# Nanobody design against NapD

The target is the chaperone NapD from Gammaproteobacteria.

Target sequence: MNLSGILVVVPPARVEDATRALNVLPGVEVHHVEPATGRIVVVQEAETVEGEVAALCRIKALPGVMLAEMVYHVFDETPPERDAIPAEMAES

Starting nanobody (VHH), numbered sequentially: QVQLVESGGGLVQPGGSLRLSCAASGFTSDIVLMGWYRQAPGKQRELVARFSRFGSTSYADSVKGRFTISGDNAKNTVYLQMNSLKPEDTAVYYCNAKSLLGIEYPPLRSYWGQGTQVTVSS

Here is the predicted structure of the unmutated complex.
């Protein structure tokens, strides 16, 4: 599985419409909205990297989307040792 | 306060079965991925299985066909059914959950349980 978080920015007046449009896309769910700034975070899942890129392109093409960027990505990979897990909330 | 509570570990004979459970509580943001990792003495921690918010699963090759992960996103709970256990499956099993914290900093955070011991021995 390939799981990614995508920041979507729209004009604040379009947030409700954009949220609705995002939530009907296959493999996409809205998980955070800042209405005053028009910032929306979605989680997207695809079976392949090509599928992730295609989903990002579909999001960029939605009406009112000024920006769509991947802000995190989770692969199927061997994790580091317990003590070597990425530190807390902040990047190291 | 955020907690991951594991249960279901124990001692079992080769060929036996165990079912692990992990319940997450205290999260104020959505959990997007839960999973099980294991660490045997003297080895690095390894991924065993993952369960995504979309219901997708993935497994380490060493456990495919023997272990099944399932979950209930409404309850923030994940289960690991372990069948046909081998001595090589002996390890501490850890639950992991990844949650969004918001866009600005950092967007995704991992949380770990305390671990539950699984011992497969004659």

All structures and binding effects are predicted by a model, and experiments might show otherwise.

## CDR1, CDR2 and the target's N-terminus

Design 1 makes D30→G/S52→P/L100→W, one change in each CDR, and greatly underperforms the start in silico. In the start, D30 hydrogen-bonds to target H31, S52 to target E45, and L100 lies against target H31 and Y72. The variant has no reliable pose. Removing two hydrogen-bonding groups while adding a bulky ring may be too much, but the effects cannot be separated.

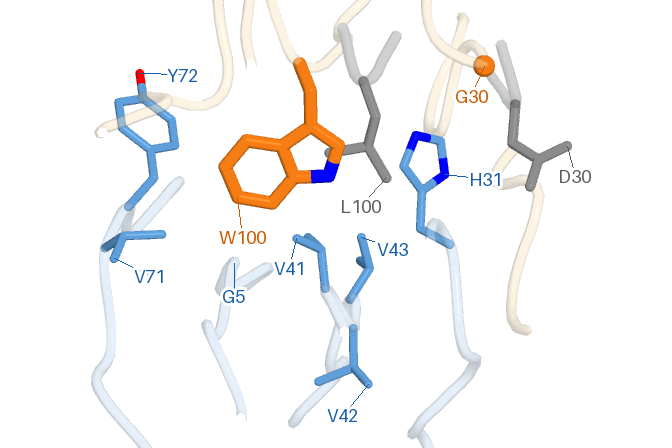
L100→W and D30→G near target H31, V43 and Y72, with old side chains gray, new ones orange and target residues blue. Here and below, any dashes link polar atoms that lie close in one sampled model; some don't hold up in repeat predictions, and the text doesn't count them.

Design 2 changes L33→S in CDR1, for a large predicted loss. The leucine rests against target M1 and L3, and with serine the model cannot place the binder confidently. A small polar side chain probably leaves this hydrophobic patch uncovered.

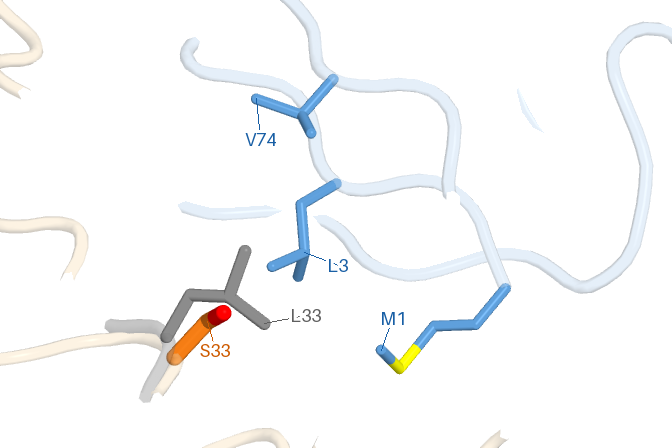
L33→S beside target M1, L3 and V74.

With S52→G/S56→D/K98→R in design 3, predicted affinity is far lower. Both CDR2 serines hydrogen-bond to target E45 in the start, while K98 in CDR3 has no consistent partner. No trustworthy pose emerges. Glycine removes one hydroxyl and aspartate brings negative charge toward the glutamate, either of which could hurt. The start remains the best design so far.

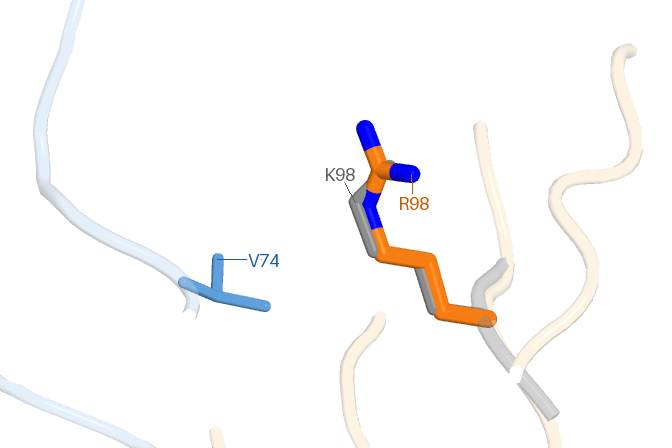
K98→R near target V74, with the variant laid onto the earlier pose.

## CDR3 and the target's strands

Design 4, I103→V in CDR3, performs about the same as the start in silico. Isoleucine contacts target R39 and V41, whereas the shorter valine contacts E34 and V41. The binder shifts, and its S58 loses a hydrogen bond to target D76. The exchange appears roughly even, and the change is not kept.

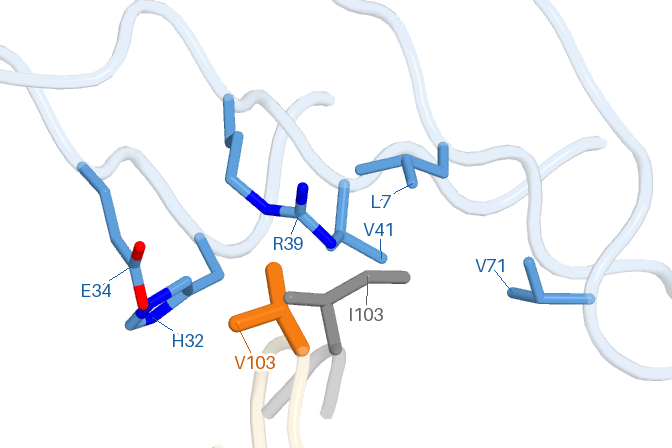
I103→V among target E34, R39 and V41.

L100→V, also in CDR3, leaves predicted affinity essentially unchanged in design 5. The smaller side chain stays against target H31 but gives up Y72, and the pose moves. That contact with Y72 seems dispensable, though the start stays in place.

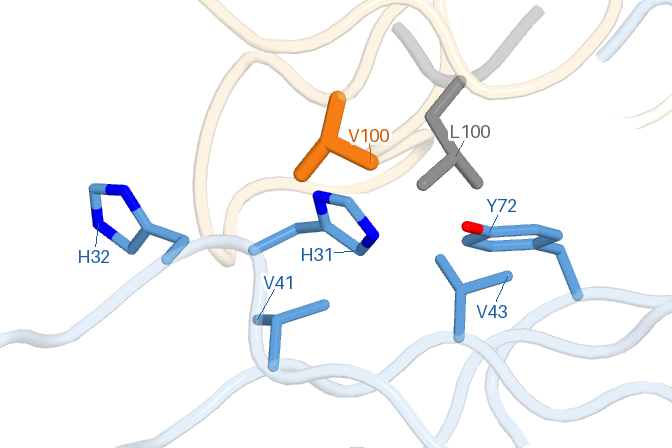
L100→V near target H31 and Y72.

Design 6 combines L100→V/I103→V/P107→G and gives a large predicted gain. V100 now sits against target H31, H32 and V43, and its backbone hydrogen-bonds to H32. V103 reaches target E34 as well as R39 and V41. G107 only grazes target Y72, where proline made firm contact, and binder F54 loses target L3.

Neither valine helps alone. Glycine may give the loop freedom to settle against the strands, but it is not tested alone, nor are the valines as a pair. All three changes are carried forward in the best design so far.

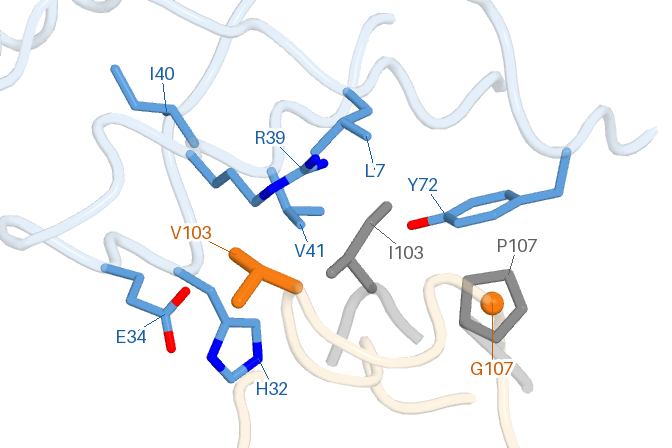
I103→V and P107→G with target E34, R39, V41 and Y72.

## The edges of the interface

Design 7 adds S29→R/R50→E/G102→F, one in each CDR, and underperforms design 6 by a wide margin in silico. R50 donates a hydrogen bond to the backbone of target F75, whereas E50 merely brushes target M1. Residue 29 only skims target H32 before and after. F102 gains contact with target H32 and E34, but the pose shifts, V100 loses its hold on H32 and V103 loses E34. Both the charge reversal and crowding by the new ring are plausible causes.

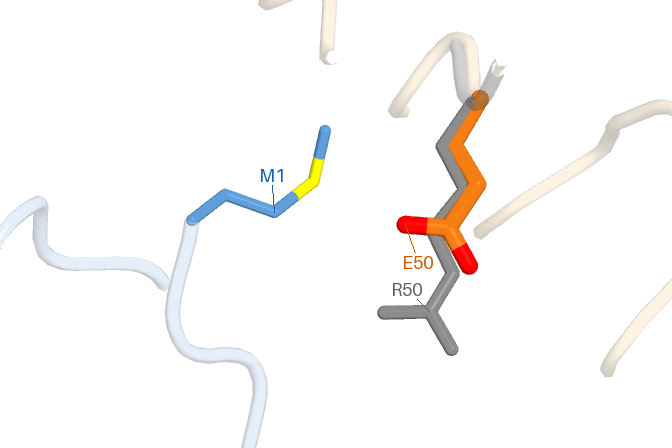
R50→E near target M1, with the old binder laid onto the new pose.

A large predicted loss follows S58→R/Y59→V/L101→I in design 8. In CDR2, R58 leans on target D76 without the hydrogen bond that serine made, and residue 59 stays clear of the target. In CDR3, residue 101 trades faint contact with target H32 and V41 for faint contact with E91. Binder R50 gains target M1 and R53 a hydrogen bond to H31, but L33 loses M1 and V100 again lets go of H32. Those losses may outweigh the gains.

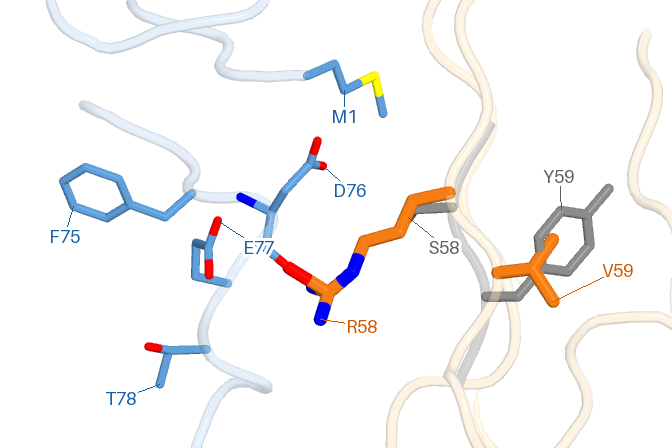
S58→R and Y59→V near target F75, D76 and E77.

Design 9 makes K98→R alone, and predicted affinity is lower. Unlike lysine, the arginine reaches target P80, as do binder Y37 and W112, and R50 gains target M1. Meanwhile binder S56 loses M1 and V100 loses target V43. New contact toward the target's tail apparently does not repay a looser fit on the strands.

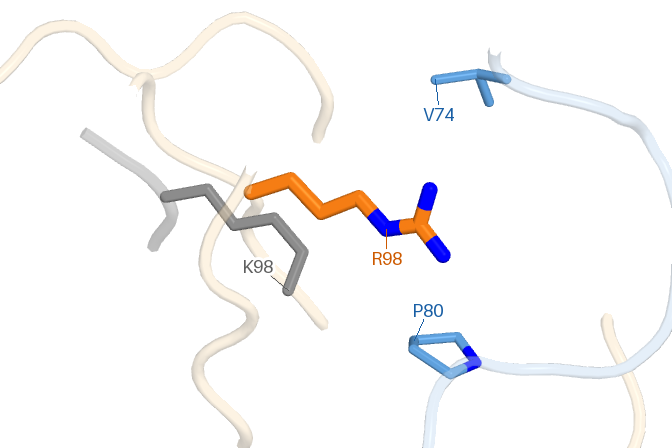
K98→R with target V74 and P80.

Design 10, S29→G/Y59→N/V103→I, underperforms in silico. G29 gives up a marginal contact with target H32, and residue 59 still has no partner. The restored isoleucine adds target H32 to valine's contacts, while V100 loses target V43 and H32, including the backbone hydrogen bond. The extra methyl may compete with V100 in this version of the loop, though the other changes could contribute. Design 6 remains the best design so far.

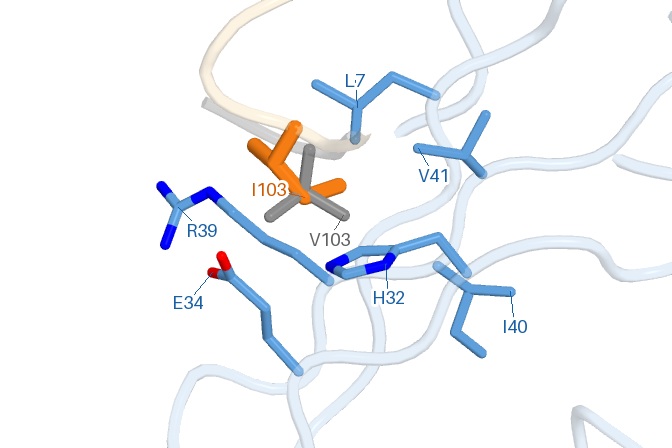
V103→I among target H32, E34, R39 and V41.

Y105→N in CDR3 makes design 11 outperform design 6 in silico. Neither side chain contacts the target consistently, and the only new contact is between binder R50 and target M1. The contacts do not explain the gain. N105 is carried forward, making this the best design so far.

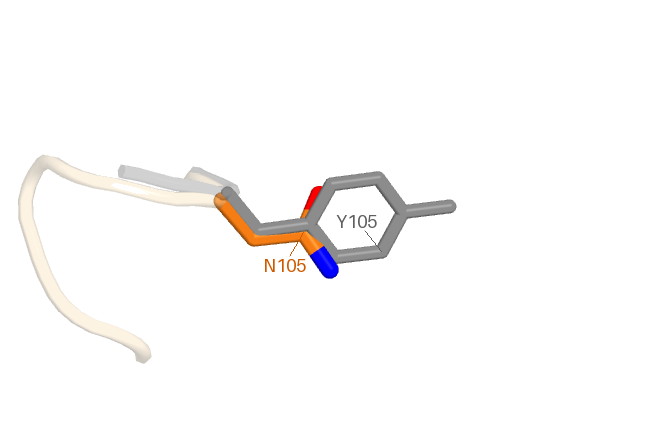
Y105→N, with no target residue close enough to draw.

## Around target E45, Y72 and V41

In design 12, F54→G/S56→N/V103→I brings a large predicted loss. F54 in CDR2 spreads over target L3, G27 to E29 and V43 to E45, while S56 hydrogen-bonds to E45 and V103 lies on E34 and R39 to V41. The variant's placement is uncertain. Removing the broadly engaged ring is the likeliest cause, although it is not isolated.

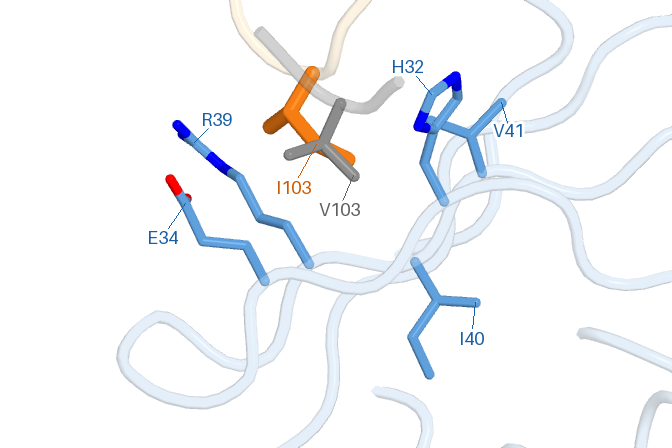
V103→I near target E34, R39, I40 and V41.

Predicted affinity is far lower for design 13, which makes L108→K in CDR3. Leucine lies against target Y72, but lysine finds no stable partner. The pose shifts, with binder L33 and R50 leaving target M1 and V100 losing side-chain contact with H32. Framework R45 and W112 meet target I85 and P86 instead. A nonpolar side chain against Y72 probably helps hold the binder in position.

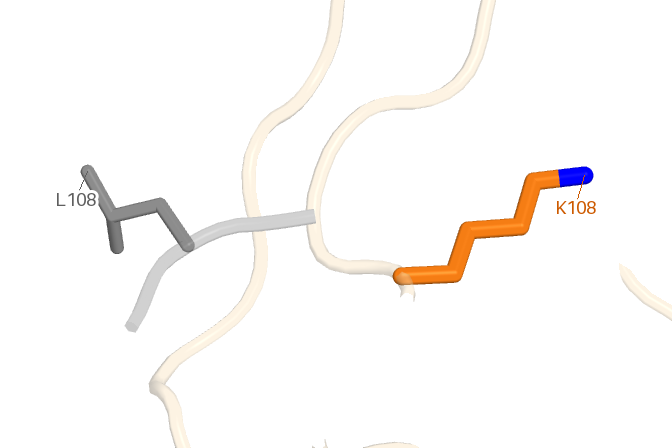
L108→K, with the old binder laid onto the new pose and no target residue close enough to draw.

Design 14, S56→R in CDR2, shows no appreciable predicted gain or loss. Serine's hydrogen bond to target E45 gives way to one with that residue's backbone, plus contact with E45 and A46. The position seems to have room for a long hydrogen-bond donor, but the change is not kept.

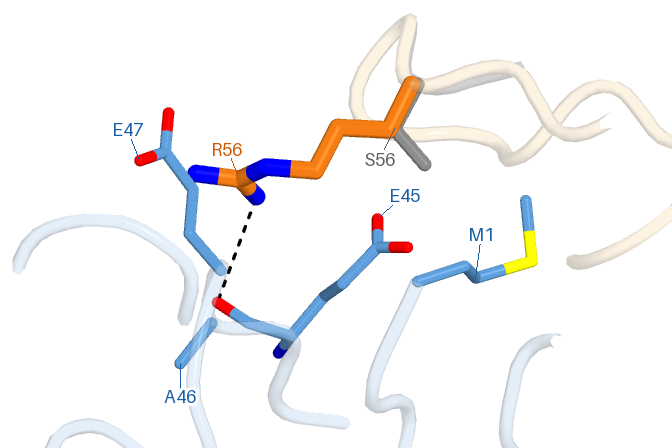
S56→R beside target E45 and A46.

V32→T/V103→R/P106→F gives a predicted loss in design 15. T32 in CDR1 keeps target V43 and adds a hydrogen bond to H31. In CDR3, R103 gives up valine's snug fit for a backbone hydrogen bond to target E34. F106 extends beyond proline's contact with target V71 to L7, H32, E34, R39 and V41, covering much of valine's former site.

The pose shifts, and binder S29 gains a hydrogen bond to target H32. Binder D30 swaps its hydrogen bond to target H31 for one between backbones, S52 loses its bond to target E45, and V100 leaves H31. The added contacts seem not to offset the disturbed ones.

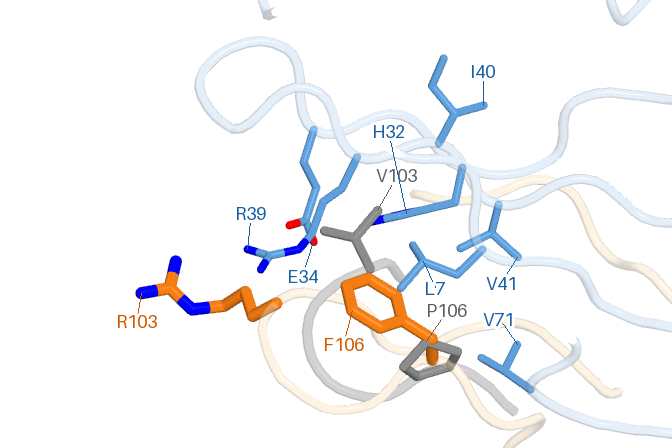
P106→F and V103→R among target L7, E34, R39, V41 and V71.

Design 16 makes S52→I/G102→A/V103→L and underperforms heavily in silico. Isoleucine cannot reproduce serine's hydrogen bond to target E45, and the two CDR3 changes add bulk near target H32 and V41. The model finds no dependable pose, so the cause stays open.

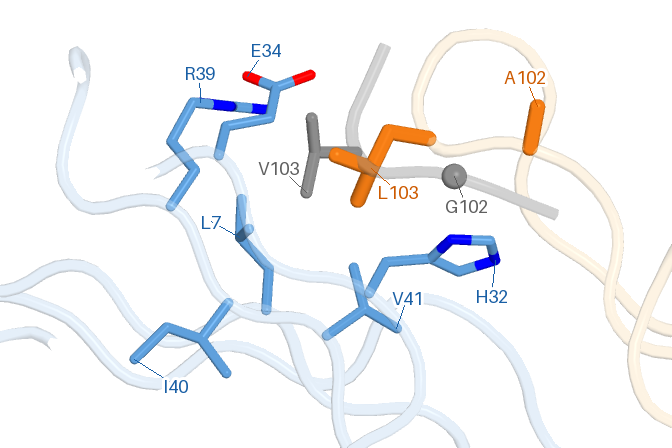
V103→L and G102→A near target H32, E34, R39 and V41.

## The whole interface

Design 11 is the best overall. It carries L100→V/I103→V/Y105→N/P107→G, has a confidently modelled interface and far outperforms the start in silico.

Final sequence: QVQLVESGGGLVQPGGSLRLSCAASGFTSDIVLMGWYRQAPGKQRELVARFSRFGSTSYADSVKGRFTISGDNAKNTVYLQMNSLKPEDTAVYYCNAKSVLGVENPGLRSYWGQGTQVTVSS

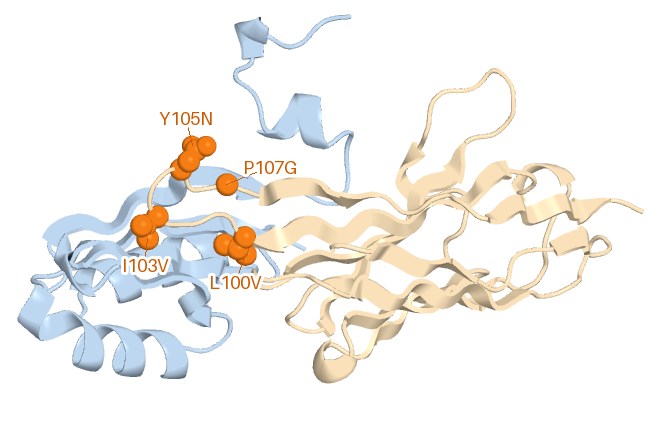
The final complex, with the target pale blue, the binder pale orange and side chains that differ from the start as orange spheres.

The predictions favor nonpolar cover from binder L33 over target M1, L3 and V74, and from L108 against target Y72. A single polar or charged replacement at either position gives a large predicted loss. They also appear to favor the aromatic F54 across target G27 to E29 and V43 to E45.

Around these sit polar pairs: binder D30 with target H31, R53 with E29, R50 with the F75 backbone, and S52 and S56 with E45. Position 56 tolerates arginine. Every design replacing S52 loses a reliable pose, though always alongside other changes.

In CDR3, the predictions favor compact valines at 100 and 103 together with glycine at 107, placing V100 against target H31, H32 and V43, and V103 against E34 and R39 to V41. Asparagine is preferred to tyrosine at 105, for reasons that remain unclear. They disfavor arginine at 98 and, less certainly, added bulk at 102, 103 or 106. New contacts that come at the cost of V100's fit on the strands repeatedly accompany lower predicted affinity.